# Minibinder variants against an Actinomycetes MmcQ/YjbR family DNA-binding protein

Target sequence: MATFDELTALALALPGTHQEETWEQVTFRVGRKIFAMGRPETGEATVKAAPAEQAELVAAAPGVFSVAPYTGRFGWVRVRLAGLEAAELGELLTDAWRSVTPKRVVREHGG

Starting binder: NLGLNPEEFLEVLSERFREIRRLHREGKAGKEEIIRMTKELIEEAEEYLDVKGYNPDEPSIDEIILTIAAAYAFLESVKKQ

Every structure and outcome here comes from a computer model's assessment of the interface, and none has been measured in the lab.

## Helix 1 and the target's Trp23 loop

Applied to the starting binder, which serves as the first template, R18V is predicted to be neutral for binding. Arg18, on binder helix 1, only grazes the target's Trp23, whereas valine rests against it. A small hydrophobic group suits an indole ring, but the closer contact brings no clear benefit, so the template keeps arginine.

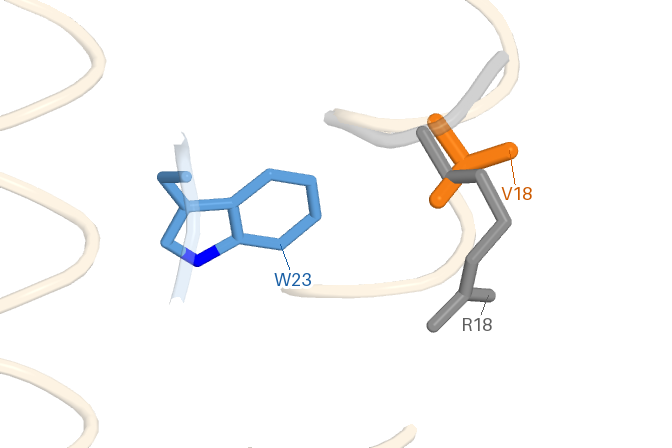
R18V beside the target's Trp23, with the old side chain in gray, the new one in orange and the target in blue. Here and below, any dashes link polar atoms that lie close in one sampled model; a bond that most other predictions lack is treated as absent in the text.

With R21F, the complex is expected to form less readily. Arg21, also on binder helix 1, lies against the target's Trp23 and forms a salt bridge with its Glu24. Phenylalanine still meets the tryptophan but cannot pair with the acid, and the binder's Thr67 stops packing against Trp23. The missing charge, the rigid ring or both may be responsible. Arg21 stays.

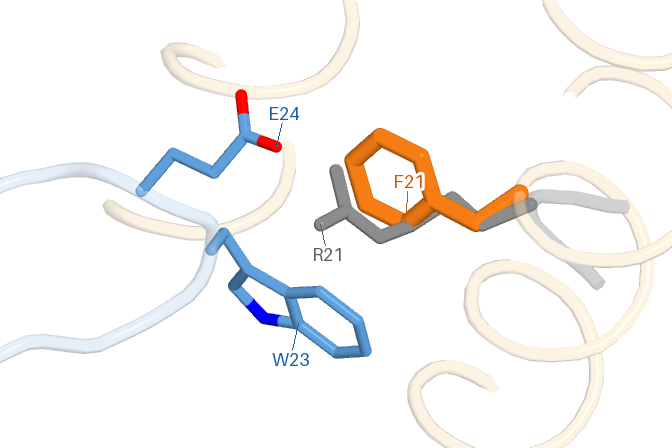
R21F with the target's Trp23 and Glu24.

## Around the target's Arg32 and Arg73

The model suggests that S60Q leaves the interface about as strong as before. Ser60, near the start of binder helix 3, hydrogen bonds to the target's Arg32, while the longer glutamine makes only glancing contact. That hydrogen bond appears dispensable, and the template is unchanged.

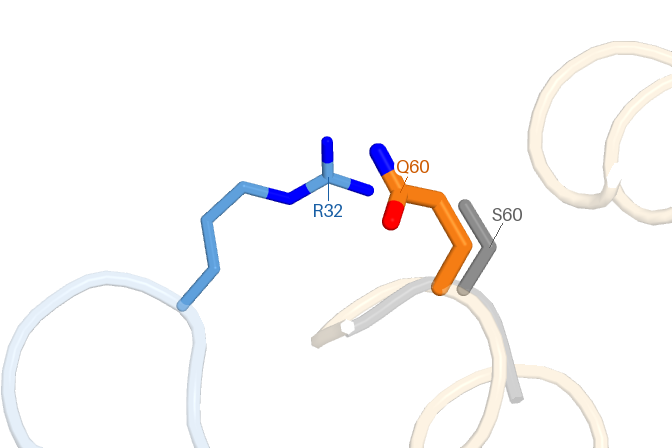
S60Q next to the target's Arg32.

At the same position, S60E is predicted to have little effect on binding. Glutamate replaces the hydrogen bond with a salt bridge to the target's Arg32, but the binder's Glu7 and Glu63 lose their own bridges to it, and binder Leu49 parts from target Tyr70. The acids may simply be competing for one arginine. Serine is retained.

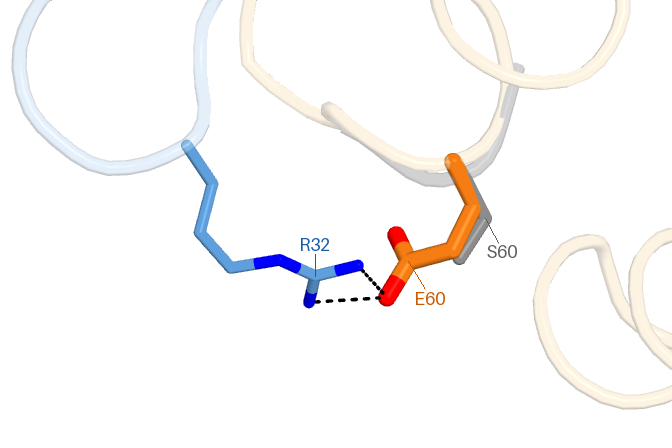
S60E next to the target's Arg32.

Upon D50E, the modelled complex forms more readily. Either acid at this site on binder helix 2 pairs with the target's Arg73, and glutamate's extra methylene may allow a more comfortable geometry. Elsewhere, binder Asp62 gains packing and a backbone hydrogen bond with target Ile34, and binder Ala69 meets target Tyr70. The binder's Glu46 and Leu49 ease away from that tyrosine, and its Glu63 loses the bridge to target Arg32, so the benefit could also reflect a wider adjustment. This variant becomes the template.

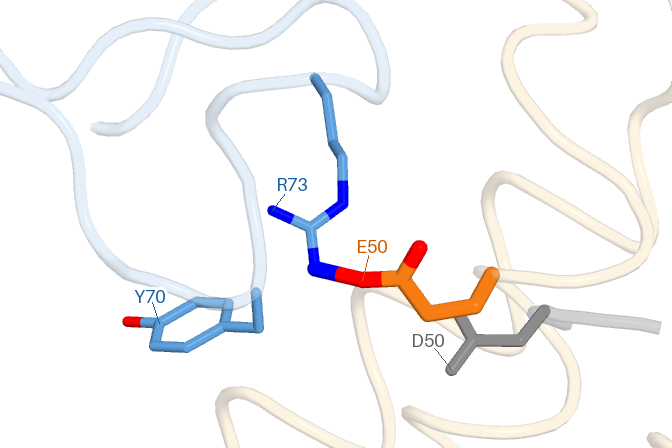
D50E with the target's Tyr70 and Arg73.

## Helix 3 and the loop leading into it

According to the model, T67I strengthens the interface. Thr67 on binder helix 3 hydrogen bonds to the target's Trp23. Isoleucine trades that bond for nonpolar packing, and the neighbouring binder residue Leu66 now reaches the ring too. The broad indole seems better served here by hydrophobic cover than by a hydroxyl. The template now carries D50E+T67I.

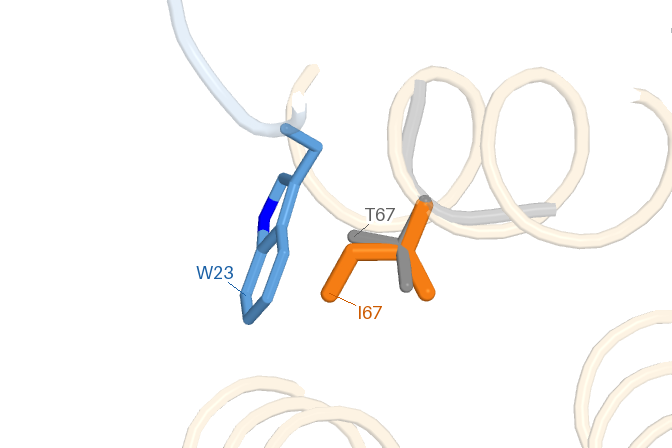
T67I beside the target's Trp23.

On this template, I65V is predicted to be neutral for binding. Ile65, on binder helix 3, sits against the target's Phe74 and Trp76. Valine, one carbon smaller, keeps only Trp76. The site apparently tolerates a slightly shorter branched side chain, but the change is not carried forward.

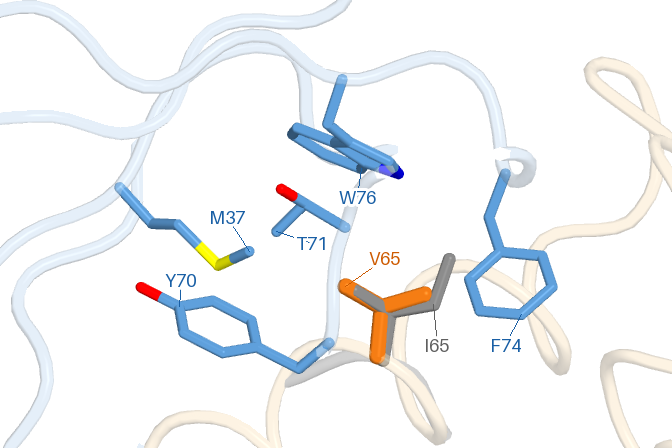
I65V among the target's Met37, Tyr70, Thr71, Phe74 and Trp76.

With D57E, the complex is computed to form about as readily as before. Asp57, in the binder loop before helix 3, hardly reaches the target's Lys33, and the longer glutamate closes the gap to make a salt bridge. Charged groups give up water and freedom of movement when they pair, which may cancel the gain. The template keeps aspartate.

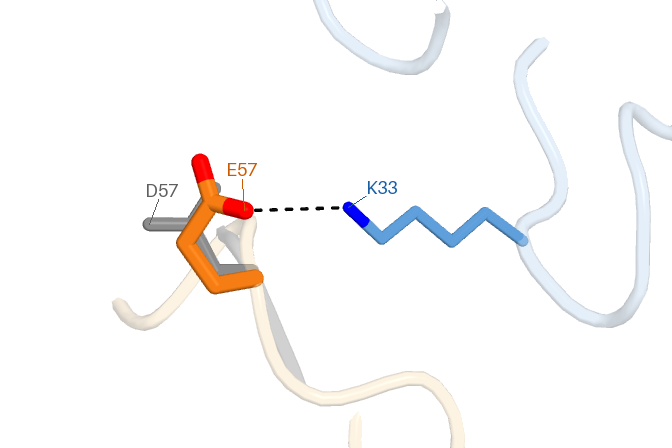
D57E near the target's Lys33.

The model indicates that I65W greatly weakens the interface. Tryptophan leaves isoleucine's partners, the target's Phe74 and Trp76, and lies against its Met37 and Thr71 instead. Binder Asp62 loses its hydrogen bond to the target's Ile34 backbone, while binder Tyr54 and Leu66 separate from target Pro51 and Met37, respectively. Since valine is tolerated, the likely problem is a ring too large for the space. Ile65 stays.

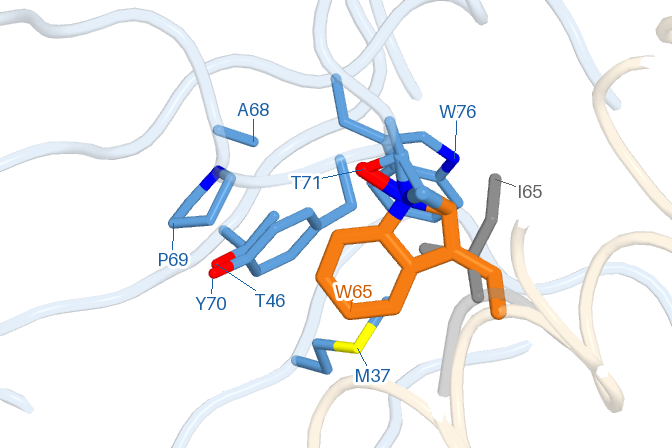
I65W with nearby target residues, including Met37, Tyr70, Thr71 and Trp76.

E63D is predicted to neither help nor harm binding. Glu63 on binder helix 3 pairs with the target's Arg29, and aspartate pairs with both Arg29 and Arg32. The binder's Ser14 and Arg18 also settle against target Trp23, but its Tyr54 and Ile65 lose target Pro51 and Trp76, respectively. Either acid seems to suit this basic patch, and the template is unchanged.

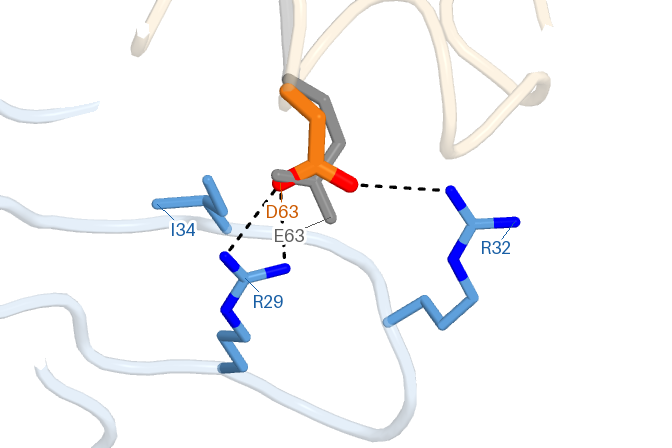
E63D with the target's Arg29, Arg32 and Ile34.

Upon L66Y, the complex is expected to form far less readily. Leu66, in the middle of binder helix 3, nestles among the target's Thr22, Trp23, Gln25, Thr27, Ile34 and Met37. Tyrosine keeps all but Met37 and adds hydrogen bonds to the backbone of Thr22 and Gln25. Binder Arg18 gains contact with Trp23, but binder Tyr54, Ser60 and Asp62 lose interactions with target Pro51, Arg32 and Ile34, respectively. The longer, more polar ring probably fits this hollow too poorly for new hydrogen bonds to compensate. Leucine is retained.

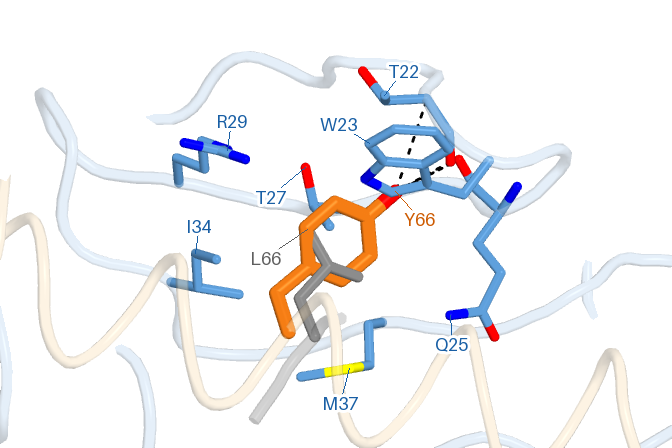
L66Y among the target's Thr22, Trp23, Gln25, Thr27, Arg29, Ile34 and Met37.

## Helix 1 beside the target's Glu24

In the model, R21L preserves the strength of the interface. Leucine keeps arginine's contact with the target's Trp23 and gives up the salt bridge to its Glu24. Binder Ser14 and Arg18 close in on Trp23, and target Arg32 exchanges a hydrogen bond with binder Ser60 for a bridge with binder Glu63. The Glu24 pairing thus looks optional, and the earlier R21F result may owe more to side-chain shape, although the templates differ. Arg21 stays.

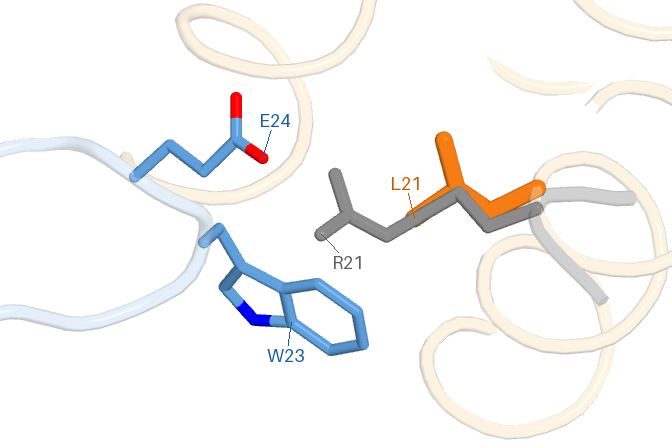
R21L with the target's Trp23 and Glu24.

## Helices 2 and 3 at the target's Tyr70 loop

Applied to the template, E46V is predicted to benefit binding. Glu46, on binder helix 2, only brushes the target's Pro69 and Tyr70, whereas valine packs against its Tyr70 and Phe74. The binder's Ile42, Glu50 and Ser14 gain packing with target Tyr70, Phe74 and Trp23, respectively, though some contacts lapse, including that of binder Leu66 with target Met37. A compact nonpolar group plausibly matches these aromatic rings better than a carboxylate does. The template becomes E46V+D50E+T67I.

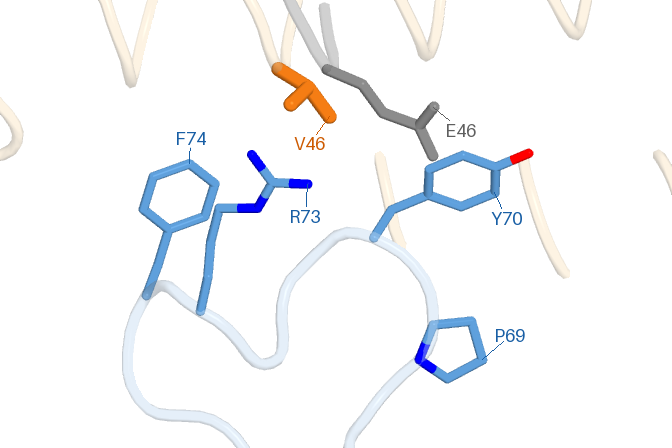
E46V with the target's Pro69, Tyr70, Arg73 and Phe74.

With I68L, the modelled complex forms about as readily as the template's. Ile68, on binder helix 3, touches the target's Tyr70 and Thr71, while leucine holds only Thr71. Binder Ala69 picks up target Met37, and binder Val46 loses target Phe74. A hydrophobic side chain of equal size seems an adequate substitute, but isoleucine is kept.

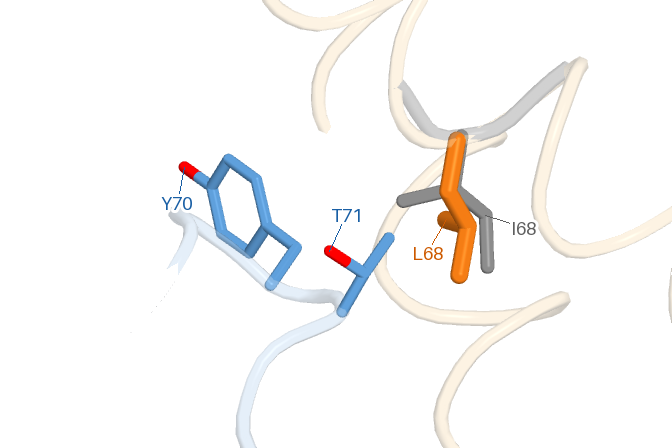
I68L beside the target's Tyr70 and Thr71.

The model says I68A weakens the interface severely. It cannot place this variant on the target with confidence, so there are no reliable new contacts to compare. Alanine lacks most of the side chain that meets the target's Tyr70 and Thr71. Given that leucine is tolerated, hydrophobic bulk probably matters here, whether for holding that loop or for supporting the binder's own fold. The change is set aside.

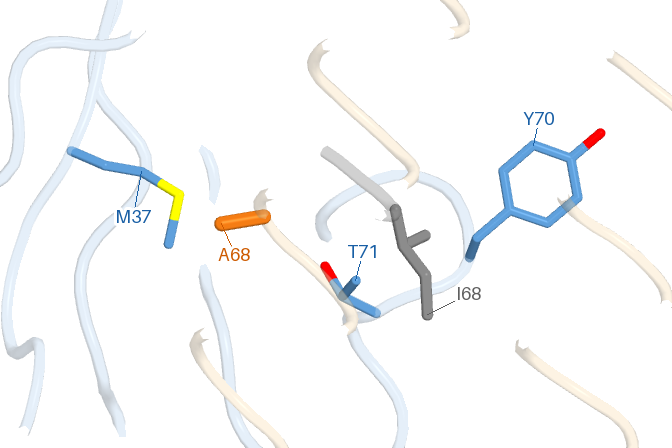
I68A laid onto the template's pose, with the target's Met37, Tyr70 and Thr71.

I42W is predicted to be detrimental to binding. Both isoleucine and tryptophan at this site on binder helix 2 lean on the target's Tyr70. Binder Val46 loses target Phe74 and binder Ala69 gains target Met37, but the same exchange accompanies the neutral I68L, so the contacts do not explain the result. Crowding by the larger ring is one possibility. The template keeps Ile42.

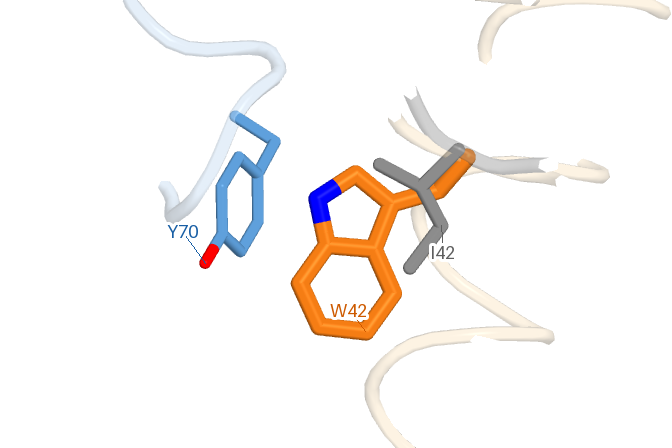
I42W beside the target's Tyr70.

## The rim of the interface

Upon S60D, the complex is expected to form about as readily as before. In this template, binder Ser60 is only just within reach of the target's Arg32. Aspartate makes a salt bridge to it, while the binder's Glu7 and Glu63 lose theirs. As with S60E, an added acid appears to redistribute the pairing without improving it, and serine stays.

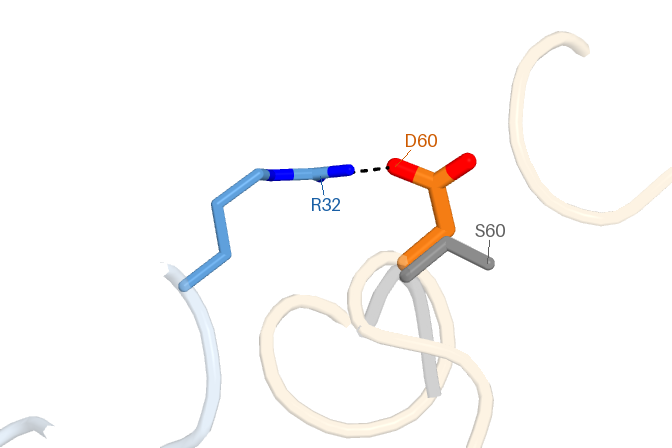
S60D next to the target's Arg32.

The model finds that Y54F leaves interface strength much the same. Tyr54, in the binder loop after helix 2, rests on the target's Phe74 and hydrogen bonds to its backbone. Phenylalanine has no hydroxyl and keeps just the packing, which suggests that the bond contributes little. The template retains tyrosine.

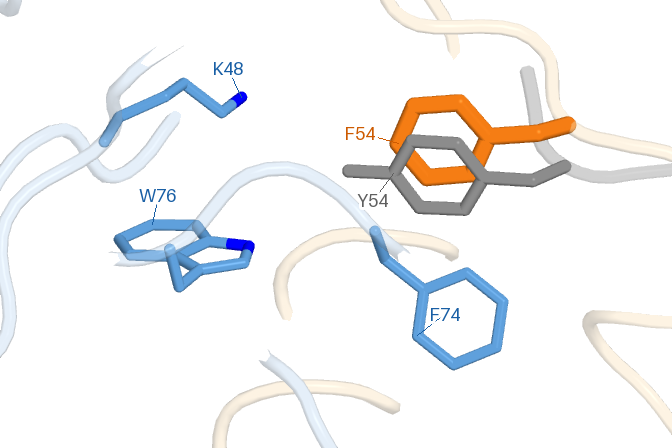
Y54F with the target's Lys48, Phe74 and Trp76.

P6S is predicted to be neutral for binding. The position lies early in binder helix 1, where neither proline nor serine makes lasting contact with the target. That is consistent with the lack of effect, and the change is not adopted.

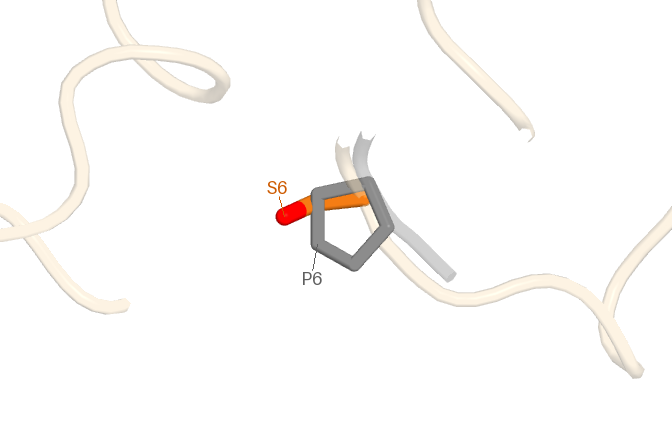
P6S on the binder, with no target residue near enough to be drawn.

## The whole interface

The best design of the series is E46V+D50E+T67I. It is predicted to bind far better than the starting binder, and its interface is modelled with confidence.

Final binder: NLGLNPEEFLEVLSERFREIRRLHREGKAGKEEIIRMTKELIEEAVEYLEVKGYNPDEPSIDEIILIIAAAYAFLESVKKQ

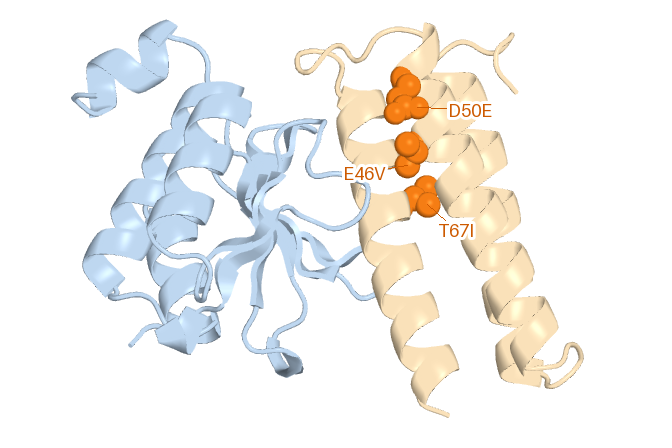
The final complex, with the target in pale blue, the binder in pale orange and the side chains changed by E46V+D50E+T67I as orange spheres.

The predictions favor a binder whose helix 3 presents medium-sized aliphatic side chains. Binder Leu66 fills the hollow around the target's Thr27 and Ile34, isoleucine or valine at binder position 65 faces target Trp76, and isoleucine or leucine at 68 meets the loop bearing target Tyr70 and Thr71. At binder position 67, isoleucine is preferred to threonine against target Trp23, a ring also covered by the binder's Ser14, Phe17, Arg18, Arg21 and Ala70.

On binder helix 2, the favored arrangement is compact and hydrophobic at Ile42 and Val46, against the patch formed by target Tyr70 and Phe74, with glutamate preferred to aspartate at 50 for pairing with target Arg73. Either tyrosine or phenylalanine serves at binder position 54. Acids complement the target's basic residues: either one at binder position 63 pairs with target Arg29, and binder Asp62, which is never varied, bridges to target Lys33 and Lys48.

The predictions argue against the aromatic replacements tried at binder positions 21 and 42, and more strongly against tryptophan at 65, tyrosine at 66 and alanine at 68. Extra salt bridges from positions 57 and 60 bring no computed advantage. Overall, they favor well-fitted nonpolar contact with the target's aromatic residues over additional polar bonds at the rim.